# Nanobody design against an Actinomycetes glyoxalase

The target is a glyoxalase from Actinomycetes, possibly a single domain of it.

Target sequence: MTSFAAVSVVTHDMAAAIDFYSCLGLRLASGGPTDDHVEFDGEGVRLMLDTETLISQLDPTWRRPTGGHAIALAFQCSAPAEVDALFEALTTLGAKAKQQPWNAFWGQRYASVLDMDGNQVDLFCPL

Starting nanobody, numbered sequentially along the chain: DVQLQASGGGSVQAGGSLRLSCVASQNISSFYFIGWYRQVPGSQRERVALIVGSRLLYAGSVEGRFTISRDNAKNSIYLQMNNLKPEDSAVYYCRALYRESYWGQGTQVTVSS

The two are predicted to dock like this:
Amino acid sequence: MTSFAAVSVVTHDMAAAIDFYSCLGLRLASGGPTDDHVEFDGEGVRLMLDTETLISQLDPTWRRPTGGHAIALAFQCSAPAEVDALFEALTTLGAKAKQQPWNAFWGQRYASVLDMDGNQVDLFCPL
Amino acid sequence: DVQLQASGGGSVQAGGSLRLSCVASQNISSFYFIGWYRQVPGSQRERVALIVGSRLLYAGSVEGRFTISRDNAKNSIYLQMNNLKPEDSAVYYCRALYRESYWGQGTQVTVSS
């Protein structure tokens, strides 16, 4: 049986990426800030981080994507106030704000940041 | 509920040193960040120094003079303030961010010429 096992993020700064994703409730399962490959455990899905150096060695044609995001990673917070708190924590770490926390029409406290590599990460909690 | 108790303020001559302490009611390694802000009358609180993730962040005006540190076993953070200037005079607040924002009571630092 095929299953959805992992998401992989390519990073130009492993230490910064680890700091970012550690705020989001993921457990660092292997690797560290000086390694080319790091894995976090989530609930049933892993988040993997690979350096640009590693990916470029495996695929010399790799280039960092530009333009709008095609994929977002969404993290559910434990309470609406935590959406605001995590947004502040992540932007304090240097993540770019994309959408300030707000009460969305569909009944969620919602916010968006870009991770340290420009990928969209959403924070939400049902109201 | 997180409670924060700040202490260590006082009066000092320019060029002097002070050390602020803040004790948290729970394990500080679980906070998104913890650190120090300051406020002069009529202004907003401004960030001075934070521990966030694996990083220490300082306001440009205090970098090289102030050092933030922590002792996880005592649930405490510290702000070592060296080479104090009159413009460092303010009420200093510790703040923890964990699911929501928590503030300690302020401690006054007064630096005279």

Every structure and every effect on binding described here is a computed prediction, and none is a measurement.

## 1. Isoleucine in place of Val52

Binding with isoleucine in place of the binder's Val52 is predicted to improve. This CDR2 valine rests against Thr92 and Leu93 on a helix of the target. Isoleucine keeps those contacts and also reaches the target's Ala89, a turn earlier on the same helix. Its extra carbon probably fills a little more of this largely nonpolar patch while preserving valine's branched shape. Ile52 is carried forward.

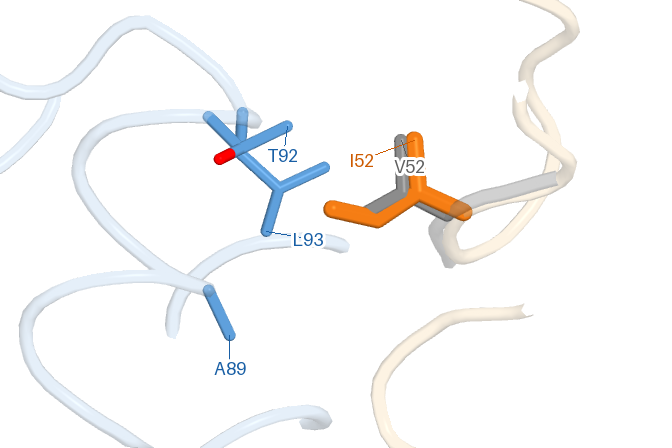
Isoleucine (orange) in place of the binder's Val52 (gray), with the target's Ala89, Thr92 and Leu93 in blue. Here and below, any dashes link polar atoms that lie close in one sampled model; a bond that most other predictions lack is treated as absent in the text.

## 2. Proline in place of Ile52

Carrying proline in place of Ile52, the binder forms a predicted interaction with the target that is weaker than that of the best design so far. Proline still meets the target's Thr92 and Leu93, but the contact with Ala89 is gone. Its ring folds back onto the backbone, so it likely lacks the reach to cover the whole patch. Ile52 stays.

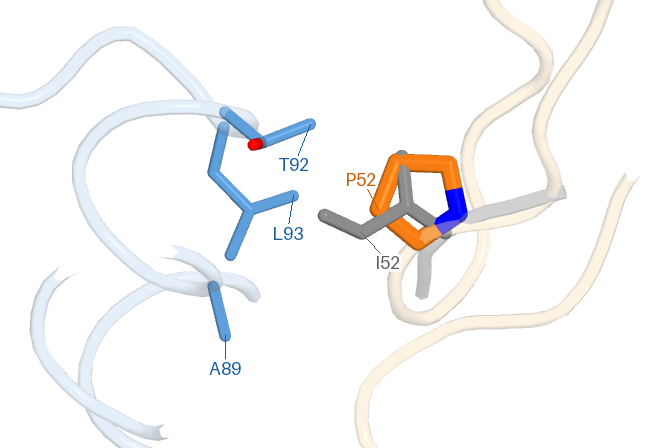
Proline in place of the binder's Ile52, with the target's Ala89, Thr92 and Leu93.

## 3. Alanine in place of Tyr98

Relative to the best design so far, alanine in place of Tyr98 makes the nanobody a better predicted binder of the target. This CDR3 position only grazes the target's Ala85, both before and after the change, so the contacts do not explain the gain. Removing a bulky ring may let the loop settle more comfortably, but that is conjecture. Ala98 is carried forward alongside Ile52.

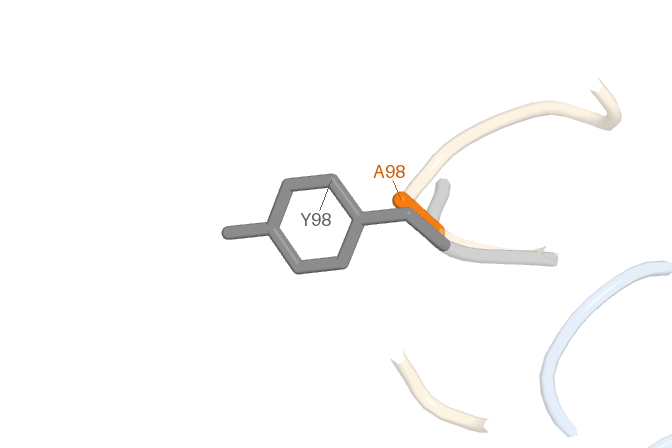
Alanine in place of the binder's Tyr98, with no target residue close enough to be drawn.

## 4. Leucine in place of Phe33

Binding with leucine in place of Phe33 is predicted to worsen. The CDR1 phenylalanine lies against the target's Glu88 and Ala89, whereas leucine gives up both and merely brushes Thr92. Both side chains are hydrophobic, which suggests that size and shape matter here: a broad, flat ring can cover a stretch of helix that a smaller, branched group misses. Phe33 is retained.

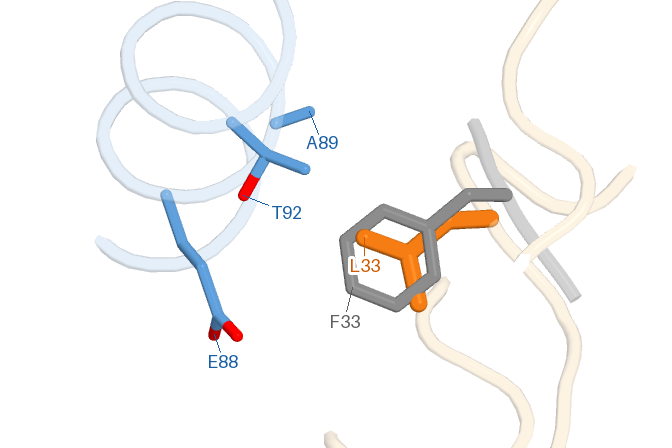
Leucine in place of the binder's Phe33, with the target's Glu88, Ala89 and Thr92.

## 5. Lysine in place of Tyr32

Carrying lysine in place of Tyr32, the binder is predicted to interact far more weakly with the target than the best design so far does. The CDR1 tyrosine hydrogen-bonds to the target's Glu82 and lies across Glu82, Ala85, Leu86 and Ala89. Lysine forms a salt bridge with Glu82 and keeps most of that packing, but falls short of Ala89. In CDR3, the binder's Leu97 also loses contact with the target's Glu88, and its Arg99 loses a hydrogen bond to Ser78 in a target loop.

A complementary charge does not make up for these losses. A thin, flexible chain probably cannot replace the ring as a nonpolar surface or as a support for the neighboring loop. Tyr32 stays.

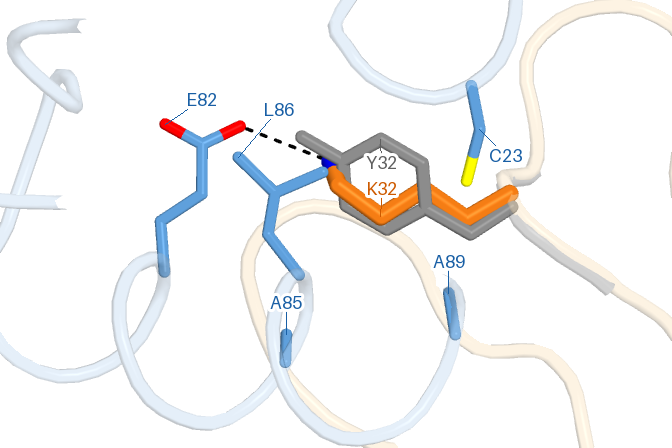
Lysine in place of the binder's Tyr32, with the target's Cys23, Glu82, Ala85, Leu86 and Ala89.

## 6. Serine in place of Arg95

Relative to the best design so far, serine in place of Arg95 makes the nanobody a much poorer predicted binder. The arginine, in CDR3, forms a salt bridge with the target's Glu88. With serine, the model no longer places the binder reliably, so no new contacts can be described. Serine is short and uncharged, and the result suggests that the ion pair helps anchor the complex. Arg95 is kept.

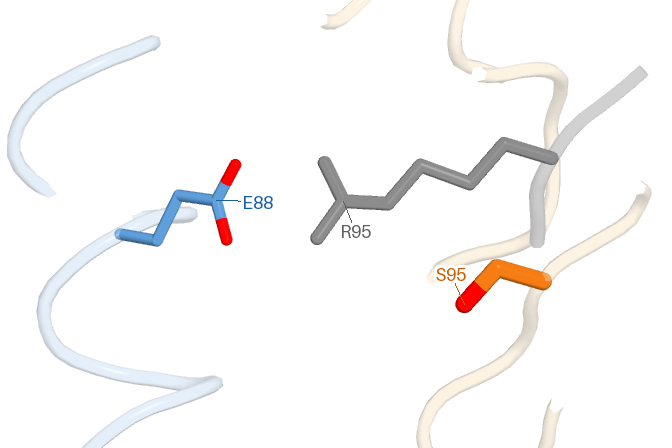
Serine in place of the binder's Arg95, with the target's Glu88.

## 7. Valine in place of Ile52

Binding with valine in place of Ile52 is predicted to worsen. This restores the starting residue in a design that now carries Ala98. Where isoleucine spans the target's Ala89, Thr92 and Leu93, valine here holds only Leu93, and the binder's Arg99 loses its hydrogen bond to the target's Ser78. The result agrees with the first variant and again points to the value of isoleucine's extra reach. Ile52 remains.

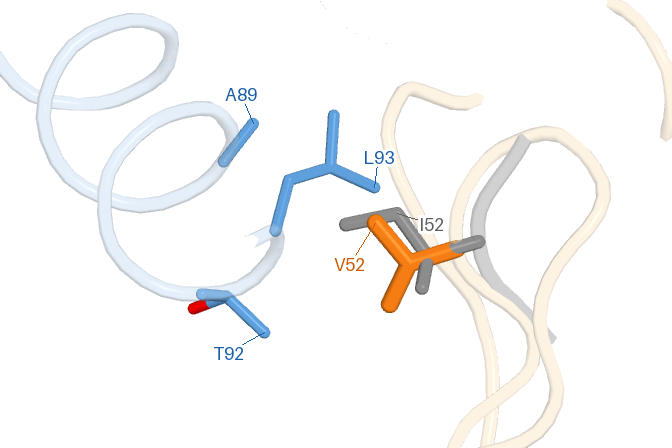
Valine in place of the binder's Ile52, with the target's Ala89, Thr92 and Leu93.

## 8. Leucine in place of Arg55

Carrying leucine in place of Arg55, the binder forms a predicted interaction that is far weaker than that of the best design so far. This CDR2 arginine hydrogen-bonds to the backbone of the target's Leu93. The leucine variant has no dependable modelled position on the target. Its side chain can neither donate that bond nor offer a positive charge near the target's Asp19, and either shortcoming could contribute. Arg55 stays.

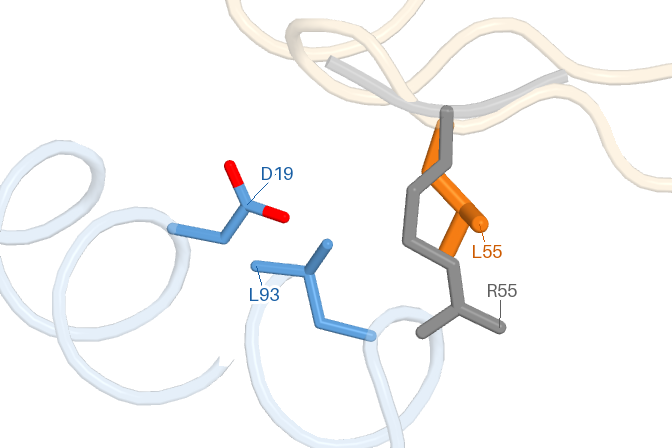
Leucine in place of the binder's Arg55, laid onto the earlier design's pose, with the target's Asp19 and Leu93.

## 9. Glutamate in place of Tyr32

Relative to the best design so far, glutamate in place of Tyr32 makes the nanobody a far poorer predicted binder. Tyrosine's hydrogen bond to the target's Glu82 and its packing along the helix give way to an uncertain arrangement of the two proteins. Glutamate would bring a negative charge close to Glu82, and repulsion is plausible. Lysine also fares badly, however, so the missing ring is the likelier common cause. Tyr32 is retained.

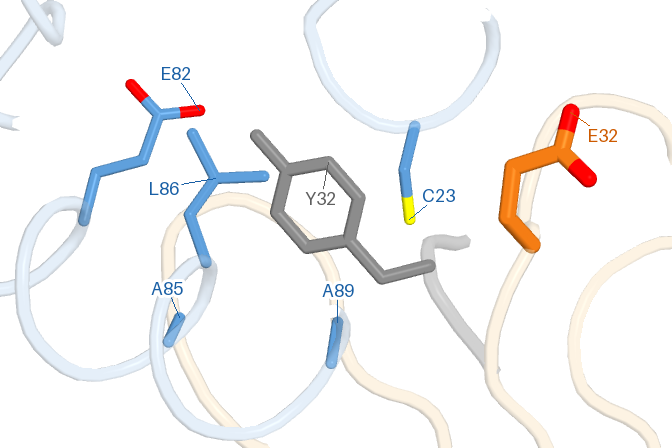
Glutamate in place of the binder's Tyr32, laid onto the earlier design's pose, with the target's Cys23, Glu82, Ala85, Leu86 and Ala89.

## 10. Glycine in place of Tyr32

Binding with glycine in place of Tyr32 is predicted to worsen sharply, and the binder's placement is again unresolved. Glycine has no side chain to bond with the target's Glu82 or cover Ala85, Leu86 and Ala89, and it may loosen CDR1 as well. Since it adds no charge, it supports the inference that losing the tyrosine is costly in itself. Tyr32 stays.

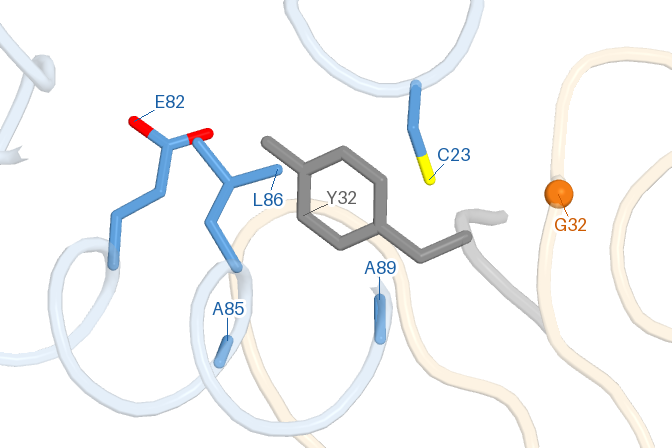
Glycine in place of the binder's Tyr32, laid onto the earlier design's pose, with the target's Cys23, Glu82, Ala85, Leu86 and Ala89.

## 11. Threonine in place of Arg95

Carrying threonine in place of Arg95, the binder is expected to interact much more weakly with the target than the best design so far does. The salt bridge to the target's Glu88 cannot form, and the model finds no trustworthy arrangement for the complex. Threonine's added methyl group offers no rescue compared with serine. The position appears to need length, positive charge or both, though these variants cannot separate the two. Arg95 remains.

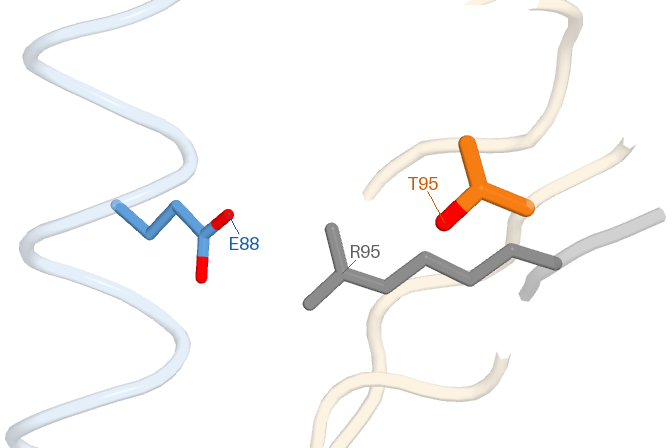
Threonine in place of the binder's Arg95, with the target's Glu88.

## 12. Leucine in place of Ile52

Relative to the best design so far, leucine in place of Ile52 makes the nanobody a poorer predicted binder. Leucine keeps the target's Thr92 and Leu93 but loses Ala89, and a new contact between the binder's Arg55 and the target's Leu93 does not compensate.

Leucine and isoleucine are the same size but branch at different points, so shape seems to matter as well as bulk. Valine, proline and leucine all miss Ala89, making that contact the likeliest source of isoleucine's advantage. Ile52 is kept.

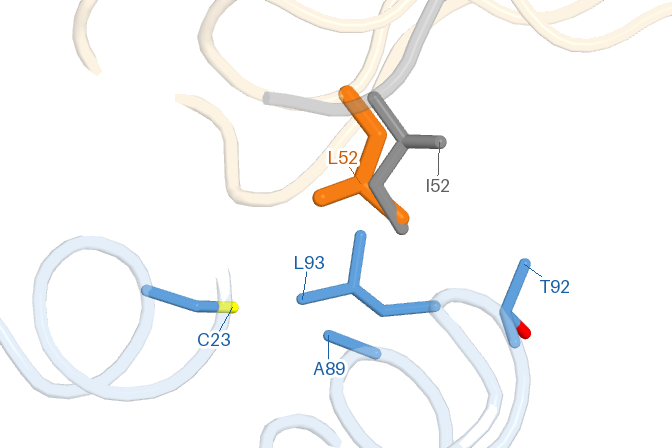
Leucine in place of the binder's Ile52, with the target's Cys23, Ala89, Thr92 and Leu93.

## 13. Threonine in place of Ser54

Binding with threonine in place of Ser54 is predicted to hold about steady. The CDR2 serine hydrogen-bonds to Asp19, on another helix of the target, while threonine makes only glancing contact with it. That bond may contribute little, perhaps because water competes for the same polar groups. With no clear gain from the change, Ser54 stays.

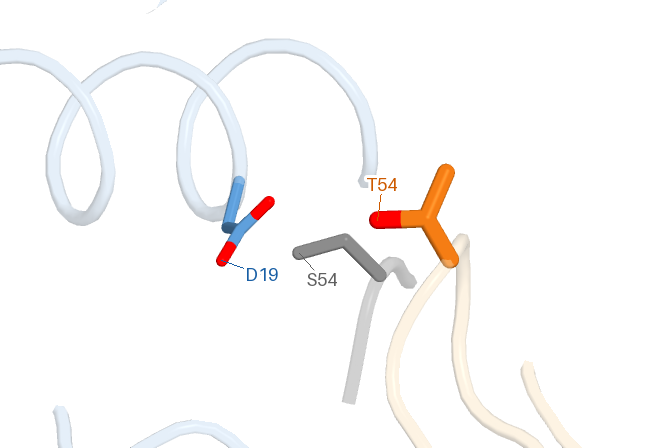
Threonine in place of the binder's Ser54, with the target's Asp19.

## 14. Glutamine in place of Gly53

Carrying glutamine in place of Gly53, the binder forms a predicted interaction that is stronger than that of the best design so far. The CDR2 glycine scarcely reaches the target's Asp19. Glutamine settles against Asp19 and Cys23 on one helix and Leu93 on the other. It probably fills space that glycine leaves empty, with a carbon chain suited to the nonpolar residues and an uncharged amide that is tolerable beside aspartate. Gln53 is carried forward with Ile52 and Ala98.

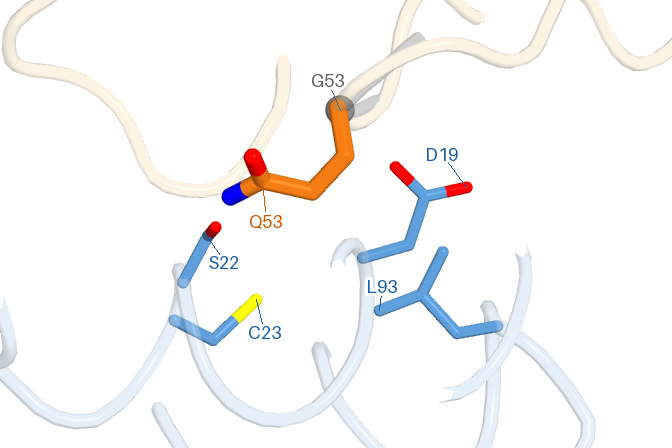
Glutamine in place of the binder's Gly53, with the target's Asp19, Ser22, Cys23 and Leu93.

## 15. Alanine in place of Arg99

Relative to the best design so far, alanine in place of Arg99 makes the nanobody a roughly equivalent predicted binder. Both residues sit against the target's Glu82 from CDR3. The contact therefore seems to depend on atoms in or near the backbone, with little owed to arginine's charged tip. Unlike Arg95, this arginine makes no salt bridge, which may explain why it can be spared. Arg99 is retained, since alanine brings no clear benefit.

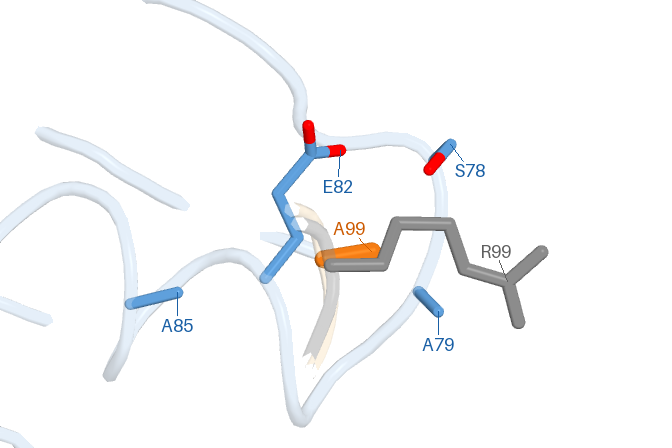
Alanine in place of the binder's Arg99, with the target's Ser78, Ala79, Glu82 and Ala85.

## 16. Proline in place of Gln53

Binding with proline in place of Gln53 is predicted to worsen greatly. Glutamine's contacts with the target's Asp19, Cys23 and Leu93 disappear, and proline makes no consistent contact of its own. The binder's Ile52 also loses the target's Ala89 and Thr92, and its Phe33 loses Glu88, while its framework residue Arg47 newly meets Thr92. Such widespread changes suggest that proline's rigid backbone distorts CDR2 and shifts how the nanobody sits. Gln53 stays.

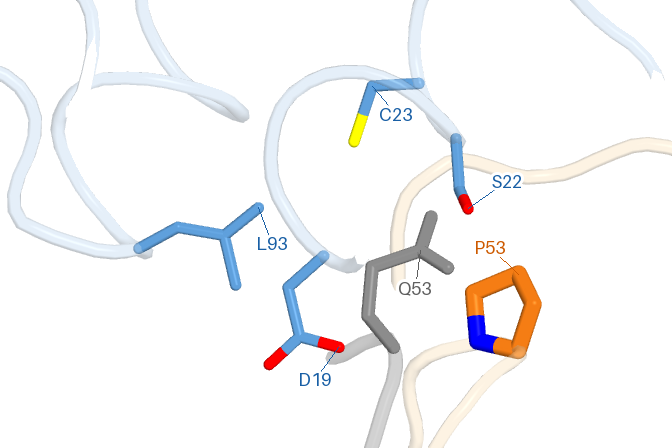
Proline in place of the binder's Gln53, with the target's Asp19, Ser22, Cys23 and Leu93.

## The best design and what the target asks of a binder

The best design overall is variant 14, with isoleucine in place of Val52, glutamine in place of Gly53 and alanine in place of Tyr98. It is predicted to bind far better than the starting nanobody, and its interface is modelled with confidence.

Final sequence: DVQLQASGGGSVQAGGSLRLSCVASQNISSFYFIGWYRQVPGSQRERVALIIQSRLLYAGSVEGRFTISRDNAKNSIYLQMNNLKPEDSAVYYCRALARESYWGQGTQVTVSS

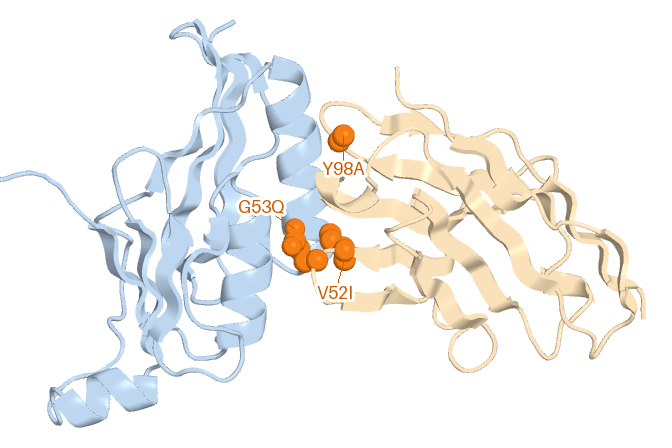
The whole final complex, with the target in pale blue, the binder in pale orange and the side chains that differ from the start as orange spheres.

The predictions favor a binder that covers the target's helix from Glu82 to Leu93 and reaches across to Asp19 and Cys23. In CDR1, they favor aromatic rings: Tyr32 bonds to the target's Glu82 and covers Cys23, Ala85, Leu86 and Ala89, while Phe33 meets Glu88 and Ala89. In CDR2, they favor isoleucine at 52 to span Ala89, Thr92 and Leu93, and glutamine at 53 to bridge the helices. The binder's Leu57 and Leu97 add nonpolar contact, though neither is varied here.

The predictions also favor long, positively charged side chains at binder positions 55 and 95. In the final model, Arg55 forms a salt bridge with the target's Asp19, and Arg95 forms one with Glu88. Positions 54 and 99 tolerate the substitutions tried, and alanine is preferred to tyrosine at 98 for reasons the contacts leave open.

On these predictions, the changes to avoid are removing the ring at 32 or 33, even in exchange for a salt bridge at 32, replacing Arg55 or Arg95 with a shorter neutral residue, trading Ile52 for valine or leucine, and putting proline at 52 or 53.